# Mutating a nanobody against an HTH hxlR-type domain-containing protein

Target, a bacterial HTH hxlR-type domain-containing protein: MQQVPYVCGLAPAIDVISGKWKALLLWAIAEKPCRFGELKRAVPGITEKMLIQHLRELEADGIVHREVFHEIPPKVVYSATELGASLNKALEPLGAWGDAHITEISARRQRKASAISHGSESM

Starting nanobody, numbered sequentially along its chain: QVQLVESGGGLVQAGDSLRLSCAASGRTFGIVLLGWFRQAPGKERERVASIAVITDATDYADSVKGRFTISRDNAKRTLYLQMNTLKPEDTAVYYCAAQTVRFRTYWGQGTQVTVSS

Predicted starting complex, target first:
């Protein structure tokens, strides 16, 4: 069975950082190498299960590198690869766009939610 | 990067309510925790309430639990603290704070709340 190829480069970039946690994790890791516990504290509300899953996915995509240092007890550190650092830099203008427009986007979503609720009541 | 401006402080009597506001402007990407802190004269600054940006999970200091409510309005980029049943010991300068995923904390200039007996 054939895989559907990506149509353009934007789709794989978005897929790599999809969800509410991965972009934040990459942003933290790109500053400096981080241990698992540091990342968990850095993103309040993420569960250990989700953090493990996202780190595995980022590693599999070549974005994050997981290294084990031979000491007692073993030290595990996550760092950004060159690919991951380049993706993180590419995300900066998208973040700036979000900051500039979040108020308007949020307001439009509130109006849409009101319109749906009003229309439902009319039915 | 992010700028935080508090408002809504003032002089009230014990038992009264006040609502504090914190308007955020500038860059907010990477902010994962918002909170209210307070500092009474001669005391260390203490956390009053916090809210996790992604989950909306809240946490309160024991001294304000049940009386204070933290909330936010993303459309207005504003954080709120509803303070009910105010006591003289709630008298302090109240600060809005935002923490990034890189553990950088940004502070507002503070707003004075004074509760007279």
């Amino acid at each position: 069975m054939q895989q559907v190829p990506y149509v353009c480069g934007l789709a794989p970039a978005i897929d790599v950082i999809s969800g509410k946690w991965k972009a934040l994790l990459l942003w933290a890791i790109a500053e400096k190498p981080c241990r698992f516990g540091e990342l968990k504290r850095a993103v309040p509300g993420i569960t250990e299960k989700m953090l493990i899953q996202h780190l595995r996915e980022l590693e599999a995509d070549g974005i994050v590198h997981r290294e084990v240092f031979h000491e007692i007890p073993p030290k595990v550190v996550y760092s950004a690869t060159e690919l991951g650092a380049s993706l993180n830099k590419a995300l900066e203008p998208l973040g700036a766009w979000g900051d500039a427009h979040i108020t308007e986007i949020s307001a439009r979503r509130q109006r849409k939610a009101s319109a749906i609720s009003h229309g439902s009541e009319s039915m | 990067q992010v700028q935080l401006v508090e408002s809504g402080g003032g002089l009230v009597q014990a038992g009264d309510s006040l609502r504090l506001s914190c308007a955020a402007s500038g860059r907010t990407f990477g902010i994962v925790l918002l909170g209210w802190f307070r500092q009474a004269p001669g005391k260390e600054r203490e956390r009053v309430a916090s809210i996790a940006v992604i989950t909306d999970a809240t946490d309160y200091a024991d001294s304000v639990k049940g009386r204070f409510t933290i909330s936010r309005d993303n459309a207005k980029r504003t954080l709120y603290l509803q303070m009910n049943t105010l006591k003289p010991e709630d008298t302090a300068v109240y600060y809005c704070a935002a923490q990034t995923v890189r553990f950088r904390t940004y502070w507002g200039q503070g707003t004075q709340v004074t509760v007279s007996s």

All structures and binding outcomes here are computed predictions, not measurements.

## Round 1: L33F+T55Y

True or false: L33F+T55Y would cost the nanobody some binding.

Prediction: True, much binding is lost, and the starting design remains the reference, the best design so far.

Binder Leu33 (CDR1) rests on target Pro44, and binder Thr55 (CDR2) on target Trp21 and Gly45. The variant cannot be placed reliably on the target. Aromatic rings may crowd this loop surface, but neither mutation can be blamed individually.

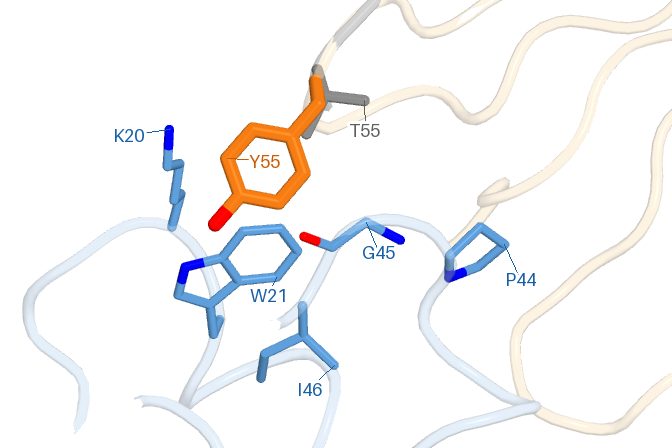
T55Y overlaid on the earlier pose near target Trp21 and Gly45, with the old side chain gray, the new one orange and target residues blue. Dashes in these pictures mark polar contacts in a single prediction; the discussion ignores those that don't recur across predictions.

## Round 2: V101A

Would V101A be worth keeping for binding?

Prediction: Yes, binding improves greatly, and this variant becomes the reference.

In CDR3, Val101 touches target Trp27, Ala28 and Ala42. Alanine trades the Ala28 contact for target Leu24, while binder Leu33 loses target Pro44. A single methyl group probably fits this helical surface more easily than branched valine.

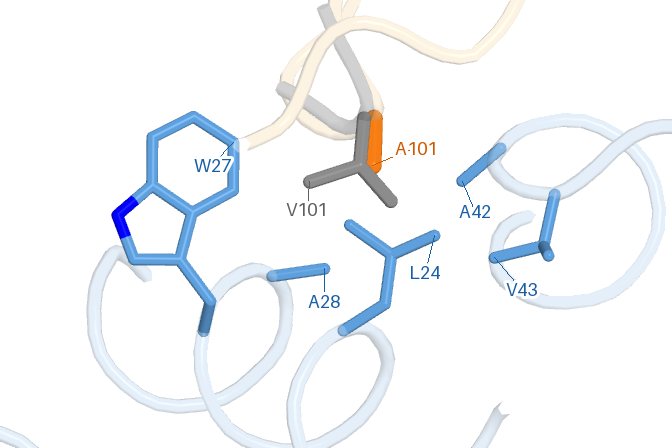
V101A among target Leu24, Trp27, Ala28 and Ala42.

## Round 3: F29E+T100Q

What is the net effect of F29E+T100Q on binding?

Prediction: A large loss, so both mutations are dropped.

Binder Phe29 (CDR1) and Thr100 (CDR3) both lie against target Trp27, and no convincing complex emerges once they change. Charged glutamate and the longer, polar glutamine may cover an indole ring poorly, though their effects cannot be separated.

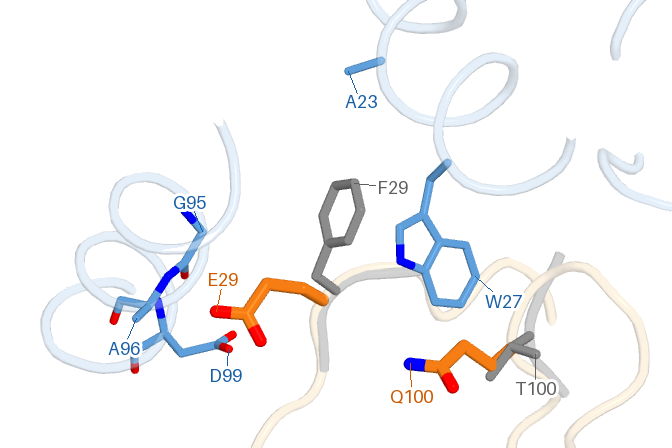
F29E+T100Q overlaid on the earlier pose near target Trp27 and Asp99.

## Round 4: G30N+A101S

True or false: G30N+A101S would weaken binding.

Prediction: True, and severely. The reference stands.

Binder Gly30 (CDR1) grazes target Leu24 and Trp27, while binder Ala101 meets both and target Ala42. The variant has no dependable binding position. Either mutation could be putting a polar group where it sheds water without gaining a hydrogen bond.

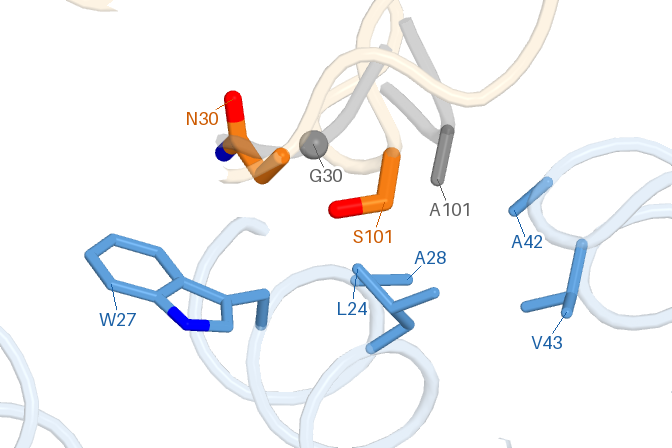
G30N+A101S beside target Leu24, Trp27 and Ala42.

## Round 5: T100G

If T100G were adopted, would binding benefit?

Prediction: No, it declines sharply, so threonine stays.

Binder Thr100 leans on target Trp27, and with glycine the model finds no trustworthy arrangement. Removing the side chain likely sacrifices that packing and may also loosen CDR3.

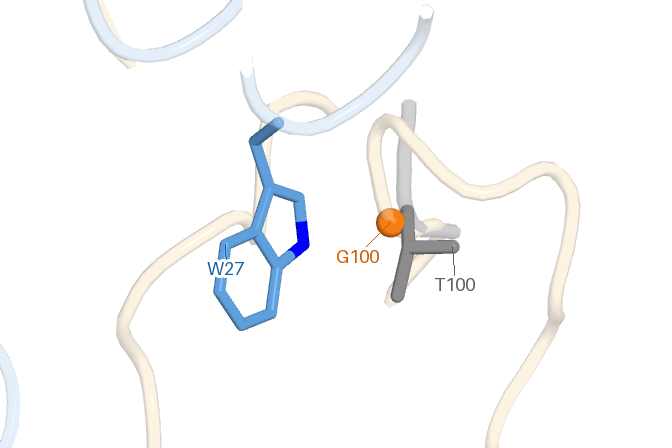
T100G next to target Trp27.

## Round 6: T28I

What does T28I do to binding overall?

Prediction: There is essentially no net effect, and the reference is unchanged.

In CDR1, Thr28 hydrogen-bonds to target Asp99 through both backbone and side chain. Isoleucine keeps the backbone bond and replaces the other with packing. Binder Phe29 gains a backbone bond to the same aspartate, and binder Ala101 loses target Leu24. The hydroxyl seems dispensable when the backbone holds on.

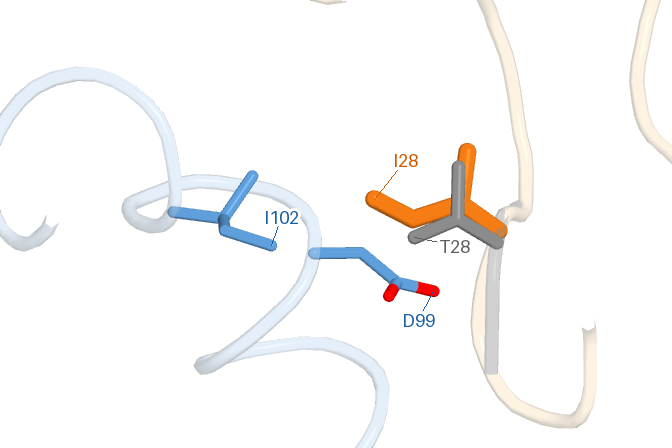
T28I beside target Asp99 and Ile102.

## Round 7: R27I

True or false: R27I would cost some binding.

Prediction: True, binding is lost, and the mutation is discarded.

Either residue at this CDR1 position only brushes target Asp99. Yet with isoleucine, binder Thr28 loses its hydrogen bonds to that aspartate, and binder Ala101 loses target Leu24. A new hydrogen bond from framework Arg77 to target Thr103 apparently cannot compensate. Binder Arg27 may help position its loop through charge attraction.

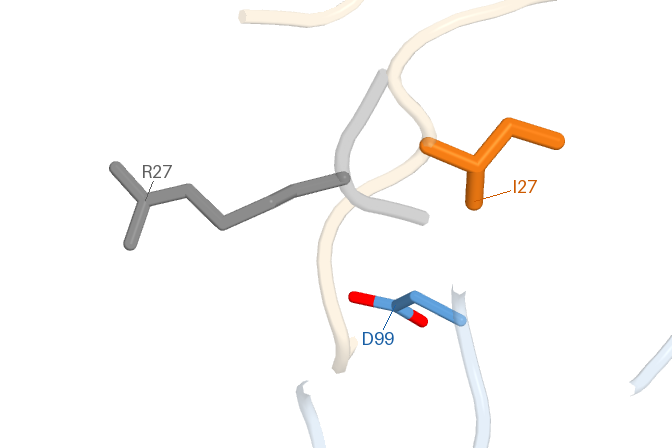
R27I near target Asp99.

## Round 8: R102Y

Is R102Y worth adopting for binding?

Prediction: No, binding falls steeply, so arginine remains.

Arg102 in CDR3 hydrogen-bonds to the backbone of target Trp27 and lies along that residue and target Glu31. Tyrosine yields no credible complex. It probably cannot match arginine's flexible reach or its positive charge beside a glutamate.

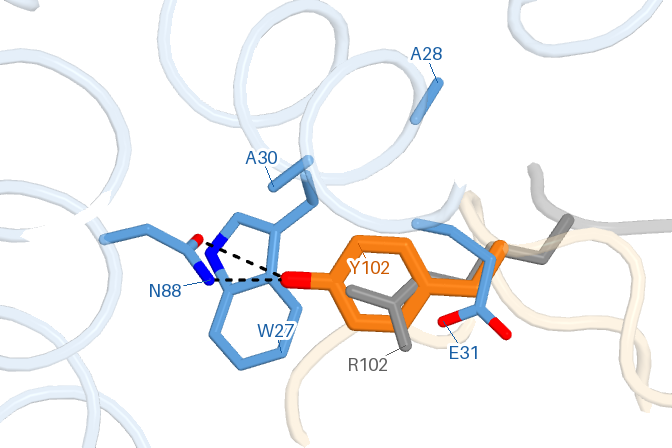
R102Y near target Trp27 and Glu31.

## Round 9: F103G

What is the net effect on binding when the reference acquires F103G?

Prediction: A loss, so phenylalanine is retained.

Phe103 in CDR3 covers target Arg41 and Ala42, whereas glycine makes no lasting contact. Binder Ala101 also loses target Leu24 and Ala42, although binder Leu33 regains target Pro44. The ring seems both to supply packing and to help seat its loop.

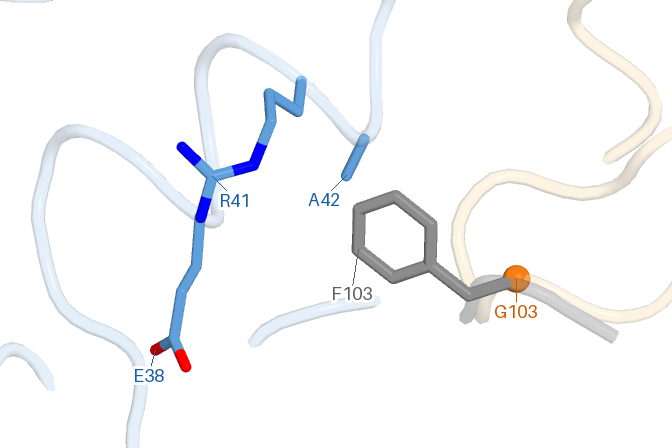
F103G beside target Glu38, Arg41 and Ala42.

## Round 10: G30L

True or false: G30L would reduce binding.

Prediction: True, binding weakens. The reference keeps glycine.

Leucine presses on target Trp27, which glycine only skims. Nearby, binder Arg27 gains a salt bridge to target Glu92, and binder Phe29 gains contacts with target Gly95 and Asp99. However, binder Thr100 and Ala101 both lose target Trp27, and the alanine also loses target Leu24. Leucine appears to displace CDR3 packing worth more than the new contacts.

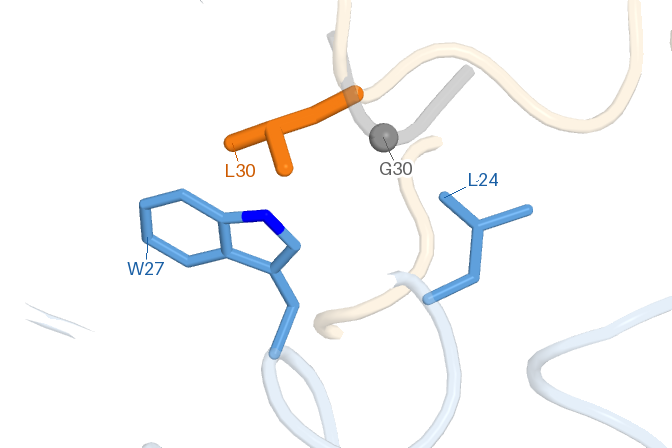
G30L beside target Leu24 and Trp27.

## Round 11: F29Y+Q99R

Would F29Y+Q99R be worth keeping for binding?

Prediction: Yes, binding improves, and both join V101A in the reference.

Binder Tyr29 preserves the aromatic contact with target Trp27 and also reaches target Gly95. In CDR3, Gln99 has no stable partner, but Arg99 hydrogen-bonds to the backbone of target Arg41. Binder Leu33 and Arg77 gain packing against target Pro44 and Thr103, respectively, while binder Ala101 loses target Leu24. Either mutation, or both, could explain the gain.

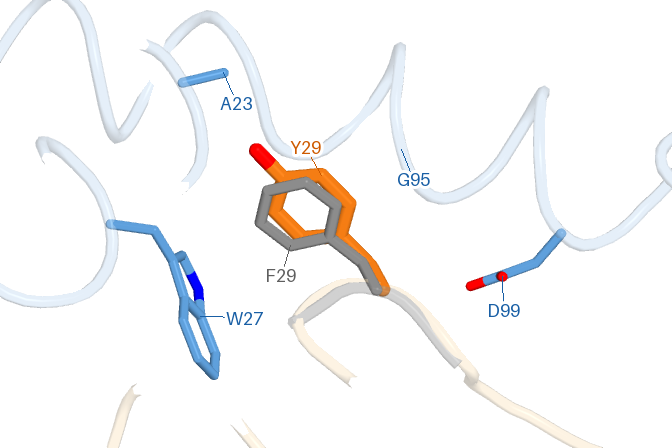
F29Y near target Trp27, Gly95 and Asp99.

## Round 12: A52L

On balance, how does A52L affect binding?

Prediction: A net gain, so A52L is carried forward.

Ala52 in CDR2 scarcely reaches target Pro44. Leucine settles against that proline as binder Leu33 gives up its own contact there. The longer nonpolar side chain plausibly covers the proline ring better from this position.

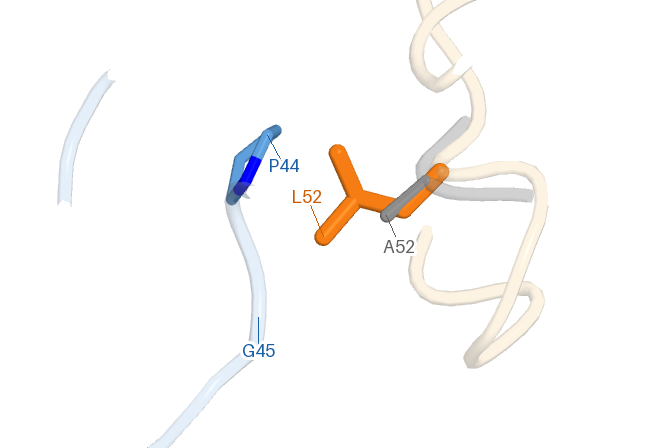
A52L beside target Pro44 and Gly45.

## Round 13: Y29R+R102I

True or false: Y29R+R102I would sacrifice some binding.

Prediction: True, a great deal. Neither mutation is kept.

Binder Tyr29 and Arg102 both engage target Trp27, and the variant's placement is uncertain. One mutation removes an aromatic partner, the other a charged hydrogen-bond donor. Round 8 suggests that losing binder Arg102 could suffice, but neither mutation is isolated here.

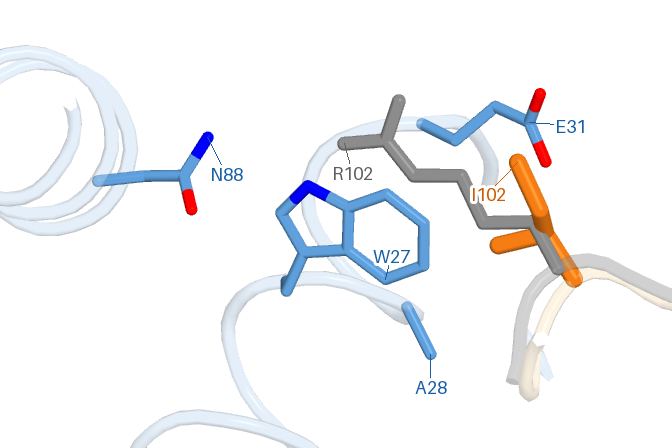
R102I overlaid on the earlier pose near target Trp27 and Glu31.

## Round 14: G30N

Would G30N alone be worth adopting?

Prediction: No, binding drops heavily, and the reference holds.

Binder Gly30 sits at the edge of target Leu24 and Trp27, and asparagine leaves no well-defined complex. Together with G30L, this suggests a tight, nonpolar spot that disfavors bulk, especially polar bulk. G30N could therefore account for round 4, leaving the effect of A101S unknown.

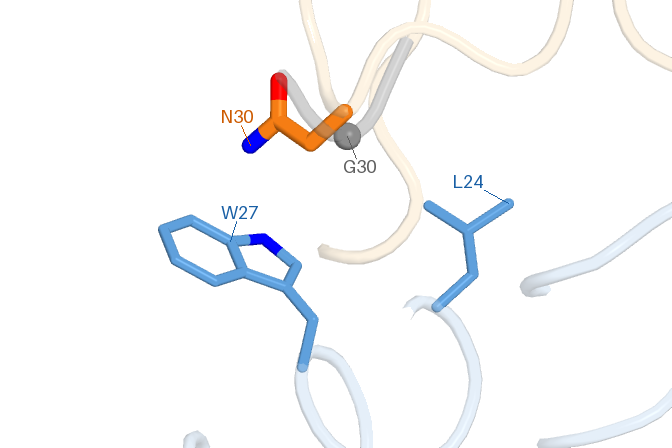
G30N beside target Leu24 and Trp27.

## Round 15: G30R+R102N

What net change in binding follows from G30R+R102N?

Prediction: A large loss, so the pair is set aside.

No reliable bound position is found. Arginine may crowd target Leu24 and Trp27 where binder Gly30 fits, while asparagine may be too short to reproduce binder Arg102's contacts with target Trp27 and Glu31. Either could be responsible.

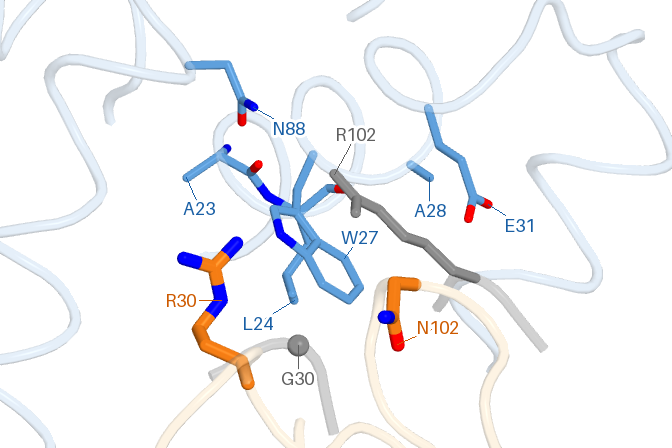
G30R+R102N overlaid on the earlier pose near target Leu24, Trp27 and Glu31.

## Round 16: I54M

True or false: I54M would cost the nanobody binding.

Prediction: False, binding is about the same. The reference keeps isoleucine.

Both side chains at this CDR2 position nestle against target Lys20, Trp21 and Leu24. Methionine adds a backbone hydrogen bond to that lysine, and binder Thr55 gains contact with target Gly45. The contacts do not explain why these additions bring no benefit.

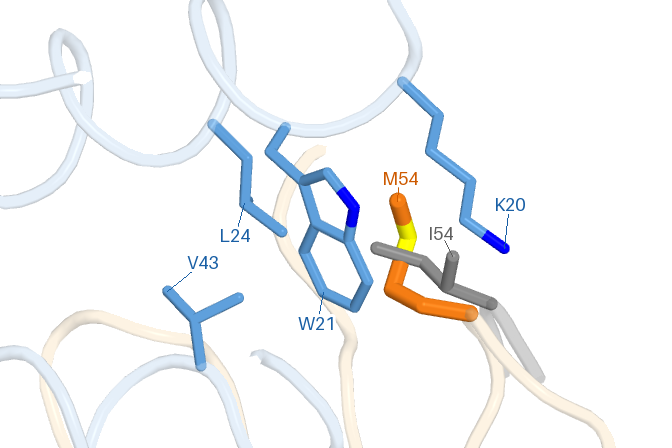
I54M among target Lys20, Trp21 and Leu24.

## The final design: F29Y+A52L+Q99R+V101A

The best design has a confidently modelled interface and is predicted to bind far better than the starting nanobody.

Final sequence: QVQLVESGGGLVQAGDSLRLSCAASGRTYGIVLLGWFRQAPGKERERVASILVITDATDYADSVKGRFTISRDNAKRTLYLQMNTLKPEDTAVYYCAARTARFRTYWGQGTQVTVSS

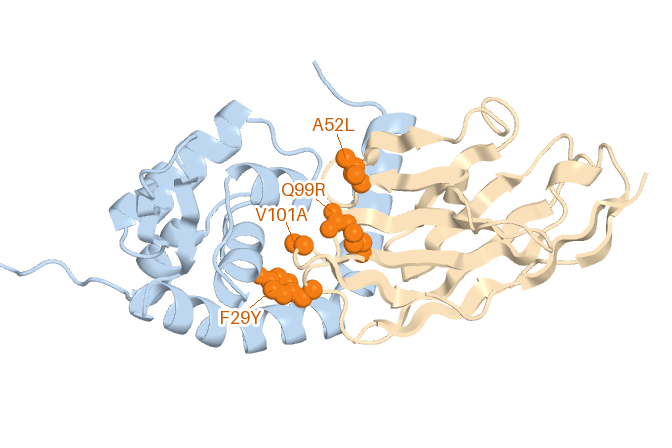
The whole final complex, with the target pale blue, the binder pale orange and the side chains of F29Y+A52L+Q99R+V101A as orange spheres.

## What this target wants from a binder

The predictions favor a close fit around target Trp27. On the binder, that means an aromatic ring at position 29, glycine at 30, threonine at 100, a small alanine at 101 and arginine at 102, which also reaches target Glu31.

Around this center, they favor nonpolar cover: binder Leu52 on target Pro44, isoleucine or methionine at binder position 54 against target Trp21 and Leu24, and binder Phe103 over target Arg41 and Ala42. Binder Arg27 and the backbone of its neighbor at 28 engage target Asp99. Binder Arg99 adds a hydrogen bond, though it is tested only together with F29Y.

The predictions argue against adding a side chain at binder position 30, replacing binder Arg27 or Arg102, or cutting binder Thr100 or Phe103 back to glycine. They also disfavor L33F+T55Y and F29E+T100Q as pairs. New contacts are not expected to help if they push CDR3 off target Trp27.